# Nanobody design against Schizosaccharomyces pombe cgi121

Target, the EKC/KEOPS complex subunit cgi121: MILPLFPETQVHVFVYENVSNCAAIHEQLISQNPIYDYAFLDAATILYKKQVYSAIIRALEDRRDEQMKTKTIHSEVILSLSPKTEISSAFRQFSMTKKSKNIVVVKIDSKLTEEEEFERLDKLVEGNRVEFSDEELQKLIDFKVLKKNYKLDPSTLENPLASILSSIALRGYS

Starting nanobody: DVQLVESGGGLVQAGGSLRLSCAASGFTFSSYAMYWGRQAPGKGREWVSGISWRGGSTAYASSVKGRFTISRDNAKNTLYLQMNNLKPEDTALYYCAAGLFPFSTDEADYDYWGQGTQVTVSS

Folding the sequences together gives this model.
């Protein structure tokens, strides 16, 4: 996918359910293995496609404006999902962990087609690919986690999209 | 209630300039990306320009790039379009729109719309 404001930047997003090897992937991320240069998100924290794309757009804006707070664009996407400025909190709240079962995987600056990137990623992830869609994400979300991460109350839980997107947009500026 | 109210349209000679404004109320302006669109007589709607939440990123249709400048003032809840070197082809109803998702050219992603202001460029 090409974002209109970032025409030179190709982005791919993949969703996997029933992933059996999150612990092994996590060890590779800690080891900074360059083959694993993706943002690995816990799908329990992701309800909308627009949630992911808004975080991507914010990370890309911050990179262009030399305002990144983390060392890589993929780690910046993880930070950008958070309503708070604290890097460690964002990673605890949104990153895939050893105990994750379903994941969302983001690749920024891809030089490959979506299918070529998928072929590479599929060698790393032991799970079932599903469509990146709001319908599939809704099956994988944990609403208790979503509520905690974005401090949603009963009035916003019925249609949380606006609250979530506003949180991503306003972080550090409210 | 949400309102987007455009102003600044009018009649101008080719080569002239106009500045459009869009005054916003009823929502948190700084959490929305903002857009300008236009509709010429007898034609469909055309995306013109977009601007990110805080104005750090802008985009333009090829037909207006280099002549039009989008900006916003979040303290005043106002969106602007500076139009320079106007051409008869720029004659249209100009409207602003707001969406939580930045930089979509897809009208389905816009949450709020203004009524529009008429710009007429005479030769």

The site on cgi121 was mostly helical, spanning K50 to Q67 and A162 to Y173, with loop residues P4 and L5 alongside. At the start, the nanobody's CDR1 lay against target S166 and L170, CDR2 faced R58, E61, R64 and A169, and CDR3 covered L5, K50, Y53, I57, A162 and L165. Numbering is sequential along each chain, without an antibody scheme.

All structures and outcomes here come from computation, not from binding measurements. Each round mutated the best design so far, called the template.

Round 1. With S52T and G56R, predicted binding was greatly improved. Binder T52 kept the hydrogen bond to target E61 and also packed against it. Binder R56 retained glycine's backbone bond to target R64, while adding salt bridges to D62 and D65 and hydrogen bonds to Q67 and the E61 backbone. A long cationic side chain plausibly suited this acidic patch, though neither mutation was tested alone. Both entered the template.

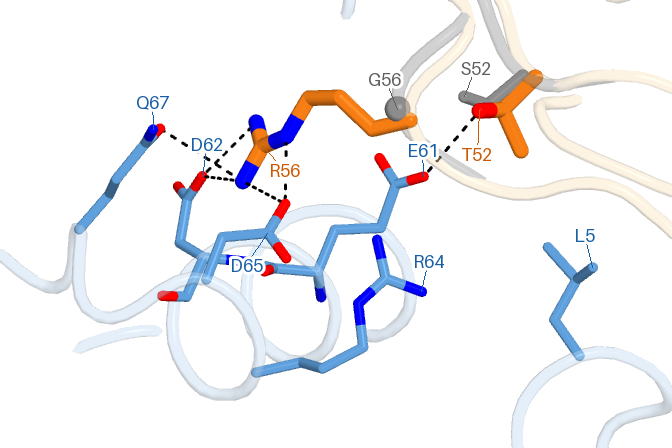
G56R and S52T near target E61, D62, R64, D65 and Q67, with old side chains gray, new ones orange and target residues blue. The close-ups each come from a single predicted structure, whose polar contacts are dashed; a bond that most other predictions lack is treated as absent in the text.

Round 2. T52K and R56Y made predicted affinity fall sharply. The nanobody could no longer be placed reliably, so its new contacts could not be read. Lysine may have been too long for threonine's place beside target E61, and tyrosine could not replace arginine's salt bridges. The template was kept.

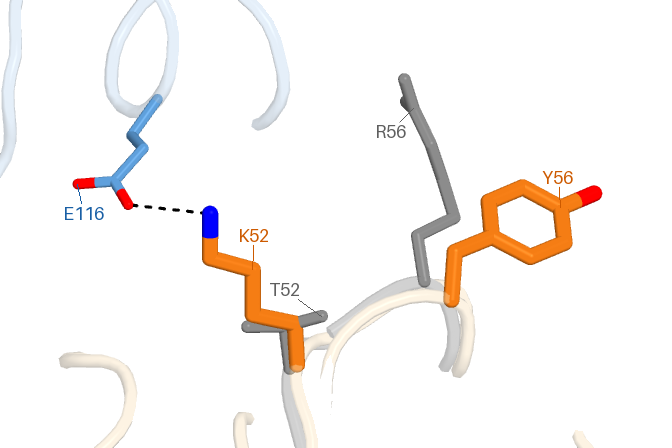
R56Y and T52K, with the old binder overlaid on the new pose and target E116 drawn.

Round 3. After S30K, R56S and F103Y, the modelled interface deteriorated markedly, and all three were discarded. Binder S56 hydrogen-bonded to target E61 and R64 but gave up D62, D65 and Q67, while binder R54 gained salt bridges to E61 and D62. Binder K30 settled against target L170, and Y103 met P4 and L5 as phenylalanine had. The lost arginine contacts or a hydroxyl beside nonpolar residues could have contributed, but this round did not separate them.

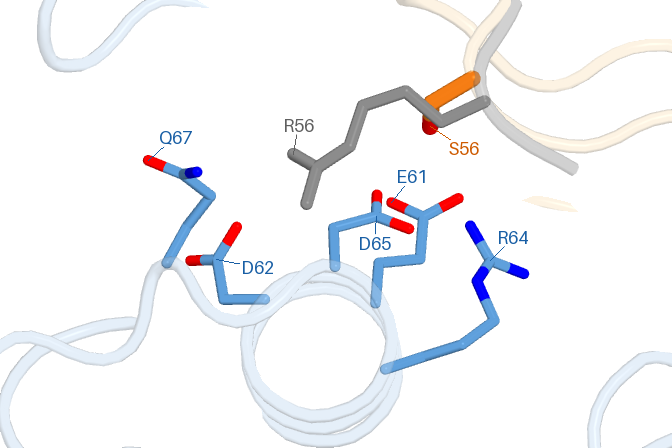
R56S beside target E61, D62, R64, D65 and Q67.

Round 4. The pair A59N and P102L was predicted to destabilize the complex substantially. Binder N59 gained a hydrogen bond to the backbone of target P4. Binder P102 had rested on target S54 and I57, whereas leucine lay against K50 and Y53. Proline's rigid ring may have held CDR3 in a shape that fitted this helix. Neither mutation was retained.

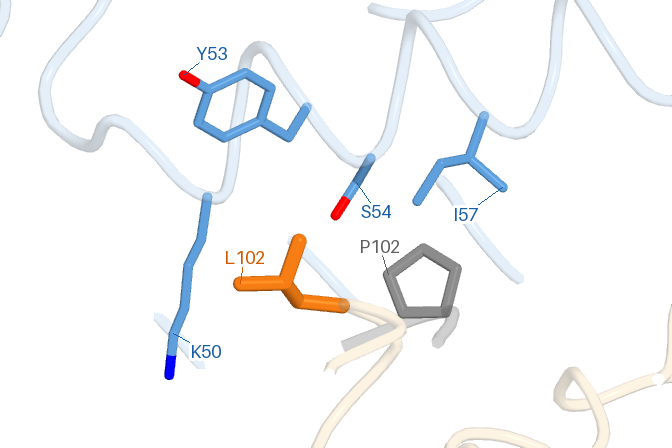
P102L with target K50, Y53, S54 and I57.

Round 5. S31A, R56S and A59L made the modelled interaction stronger and gave a new template. Binder A31 contacted target S166 as well as L170, and binder T28 also reached L170. Binder L59 only grazed target P4 and L5, and S56 again gave up the salt bridges. Added nonpolar character at 31 or 59 may have outweighed that loss; arginine at 56 was evidently dispensable here.

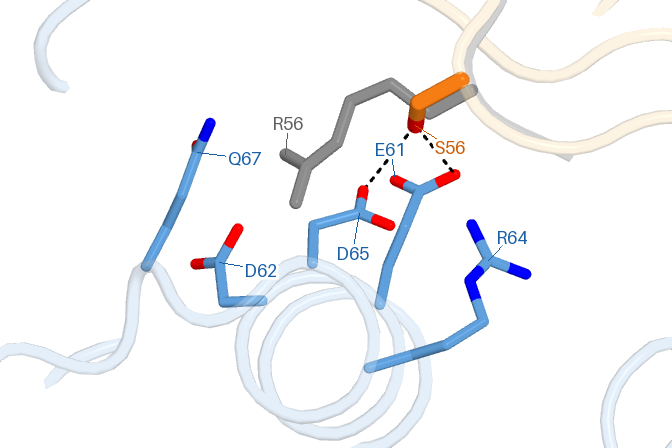
R56S and the surrounding target residues E61, D62, R64, D65 and Q67.

Round 6. With F103Y and T105P, predicted binding was strongly reduced, so the template stood. Binder Y103 still met target L5, but P105 lost threonine's contact with P4, and binder T28 and A31 came away from L170. F103Y had now appeared in two large losses, suggesting that its hydroxyl suited this nonpolar spot poorly, although other mutations accompanied it both times.

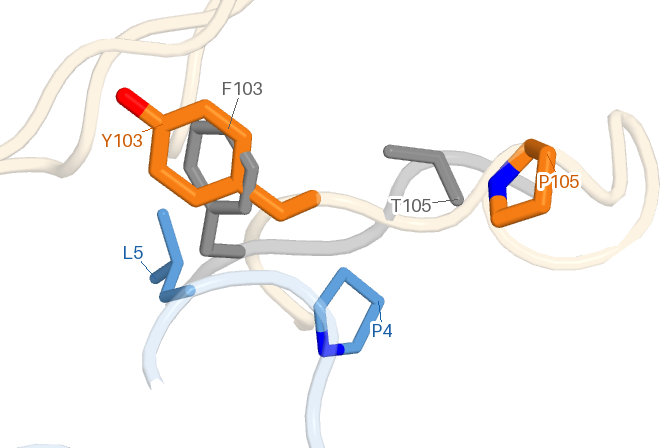
F103Y and T105P next to target P4 and L5.

Round 7. S30K and S56R raised predicted affinity slightly and were carried forward. Binder R56 recovered the salt bridges to target D62 and D65 and the hydrogen bond to Q67. Binder K30 leaned on target L170, which serine had only brushed. Meanwhile, binder R54 exchanged its contacts with target A169 and Y173 for a salt bridge to D62, a trade that may have limited the gain.

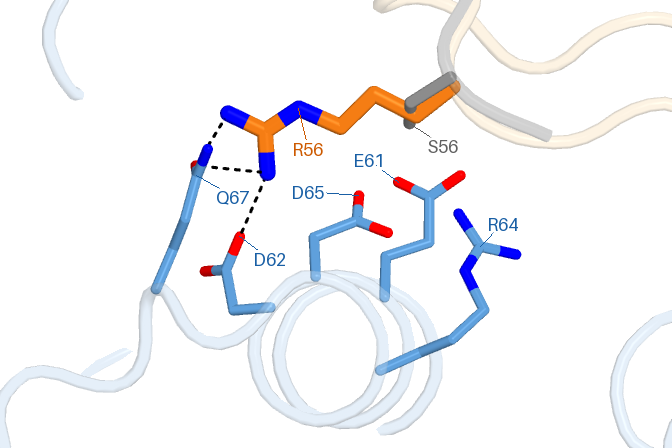
S56R facing target E61, D62, R64, D65 and Q67.

Round 8. T52Y, L100T and F101V left the modelled interaction much weaker, and none was kept. The pose shifted, and binder Y52 lay on target L5 and I57 without the bond to E61. Binder T100 left target A162 and hydrogen-bonded to K50. Binder F101 had covered target K50, Y53, S54 and I57, whereas valine scarcely reached K50. Both extra bulk at 52 and lost aromatic packing at 101 were plausible causes.

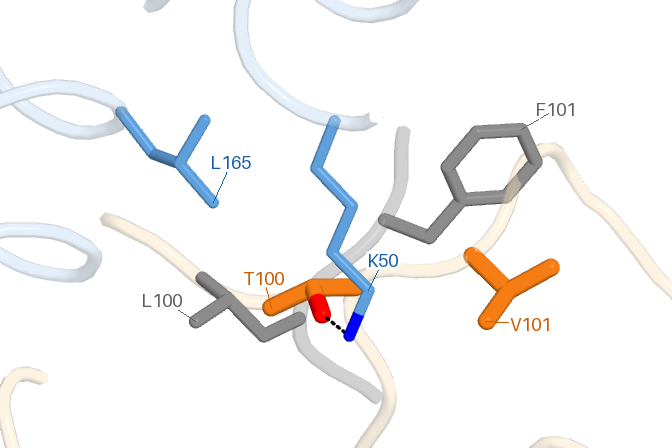
L100T and F101V near target K50 and L165, with the old binder overlaid on the new pose.

Round 9. After R54Q, L100N and F103V, predicted binding was essentially unchanged, and the template stayed. Binder Q54 rested on target Y173, losing salt bridges to E61 and D62 but escaping the like charge of R58, effects that may have cancelled. Binder N100 still touched target L165, though not A162, and V103 kept L5. All three positions appeared to allow some variation.

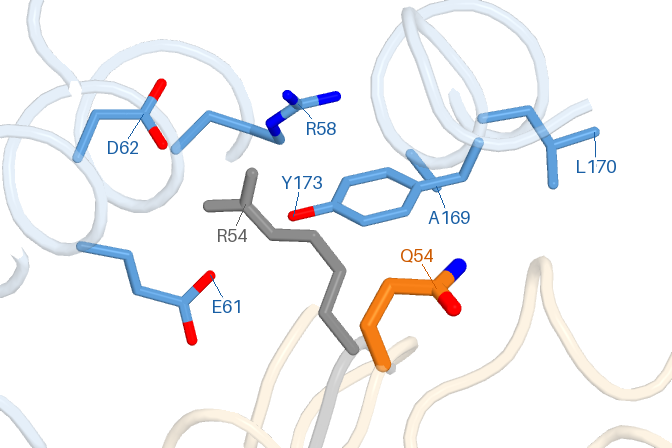
R54Q among target R58, E61, D62, A169 and Y173.

Round 10. With K30S, E107F, A108S and D111E, the modelled interface improved slightly, and all four joined the template. Binder S30 largely withdrew from target L170, and the three CDR3 positions had no persistent target contact before or after. Binder R54 returned from target E61 and D62 to A169 and Y173, while R56 bonded to the E61 backbone. These contacts did not clearly explain the gain.

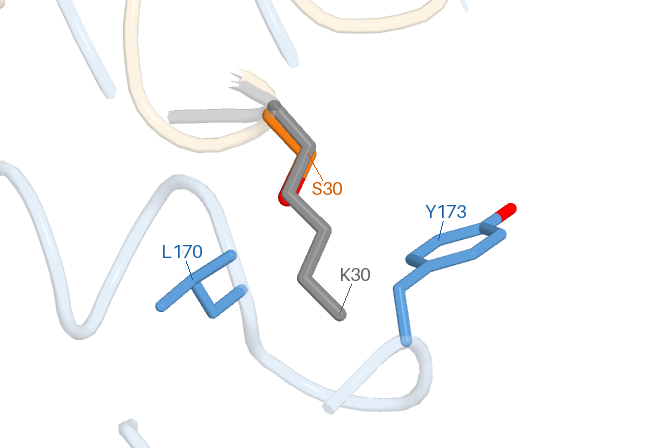
K30S beside target L170 and Y173.

Round 11. R54H, L100V and D109Q reduced predicted binding and were dropped. Binder H54 maintained contact with target A169 and Y173, as did V100 with A162 and L165. Binder D109, however, had formed a salt bridge with target K50, and glutamine offered only a neutral hydrogen bond. Losing that charge pair was a likely cause, though it was not isolated.

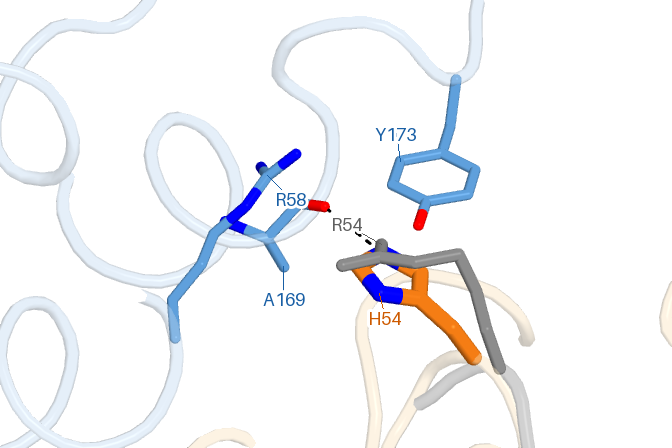
R54H with target R58, A169 and Y173.

Round 12. S57T, L100I and E111D left predicted affinity about level, so the template was not replaced. Binder T57 preserved serine's hydrogen bonds to target E61 and R64, I100 covered A162 and L165 as leucine had, and D111 made no lasting contact. Such conservative exchanges seemed to preserve the interface chemistry.

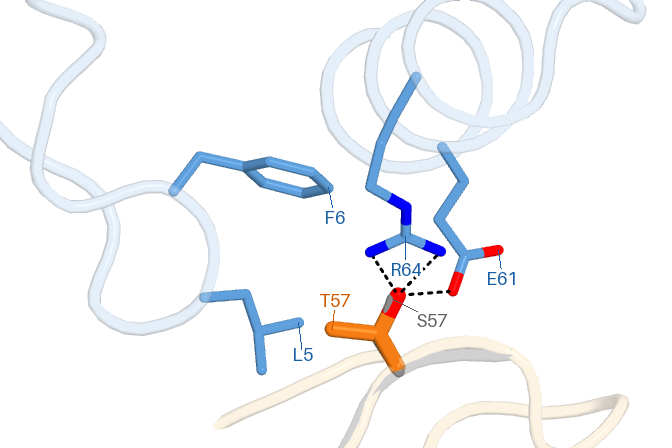
S57T near target L5, F6, E61 and R64.

Round 13. With S30M, L100N and F101S, predicted affinity fell steeply, and the set was rejected. Binder M30 reached target L170 and Y173, and N100 traded packing on A162 for a hydrogen bond to S166. Binder S101 touched only target K50, losing Y53 and I57. Since L100N had been tolerated in round 9, removal of the phenylalanine ring was the likeliest cause, consistent with round 8.

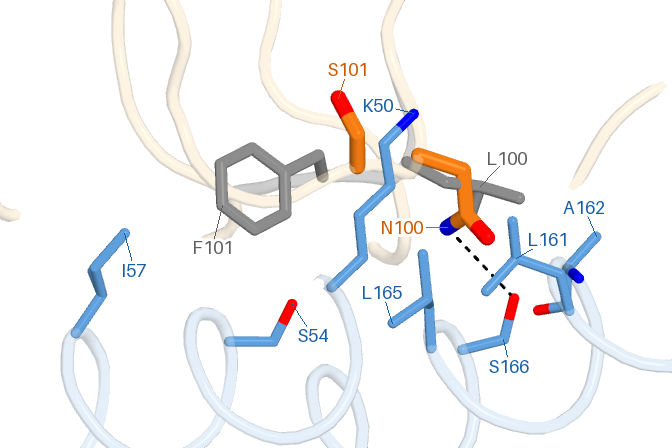
F101S and L100N with target K50, I57, A162, L165 and S166.

Round 14. S30N, L100I, S104T and E111D were predicted to stabilize the complex slightly and were adopted. Binder I100 added target S166 to its contacts with A162 and L165, and binder F101 reached L165. Binder N30 only skimmed target L170 and Y173, while T104 and D111 had no stable target partner. Closer CDR3 packing may have helped, but L100I and E111D had also been in the neutral round 12, so the source of the gain remained uncertain.

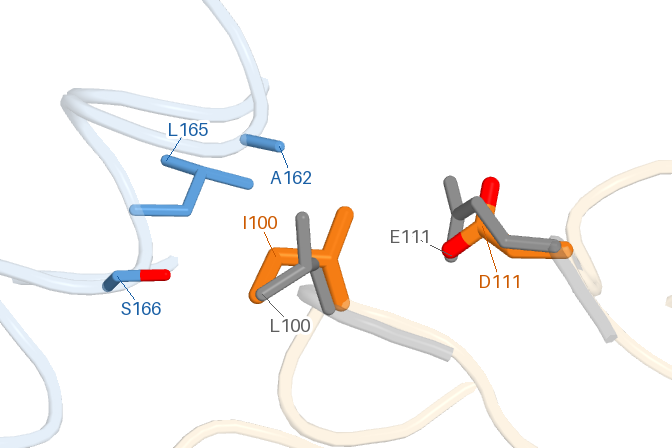
L100I and E111D, with target A162, L165 and S166 drawn.

The round 14 design was the best overall, with predicted binding greatly improved over the start. It carried S30N, S31A, S52T, G56R, A59L, L100I, S104T, E107F and A108S.

Final nanobody: DVQLVESGGGLVQAGGSLRLSCAASGFTFNAYAMYWGRQAPGKGREWVSGITWRGRSTLYASSVKGRFTISRDNAKNTLYLQMNNLKPEDTALYYCAAGIFPFTTDFSDYDYWGQGTQVTVSS

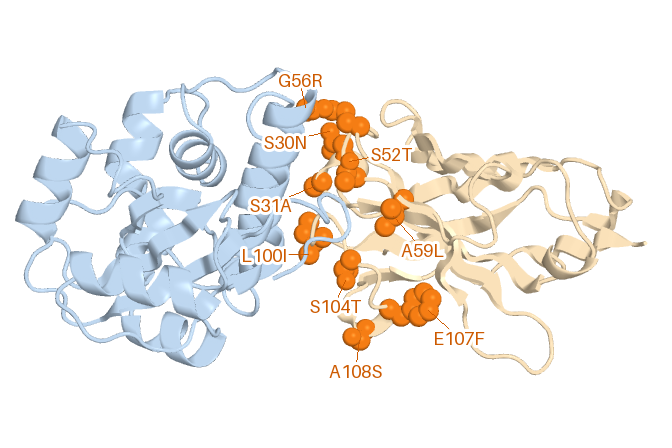
The final complex, with the target pale blue, the binder pale orange and side chains that differ from the start as orange spheres.

Against cgi121, the predictions favored a nonpolar CDR3 surface beside a polar CDR2. In CDR3, this meant aromatic F101 over target K50, Y53 and I57, proline at 102 against target S54 and I57, and acidic D109 paired with K50. Binder 103 took phenylalanine or valine against target L5. Binder 100 was more permissive, ending as isoleucine on target A162, L165 and S166.

In CDR2, the predictions favored small hydroxyl side chains at 52 and 57 to bond with target E61. Arginine at binder 56 suited target D62 and D65, although serine was workable in one combination. Binder W53, never varied, lay on target R58 and A169, and a small residue at CDR1 position 31 fitted against S166 and L170.

The changes to avoid, each seen only alongside other mutations, were shrinking binder F101, placing lysine or tyrosine at 52, replacing P102 with leucine, putting tyrosine at 103 and neutralizing D109.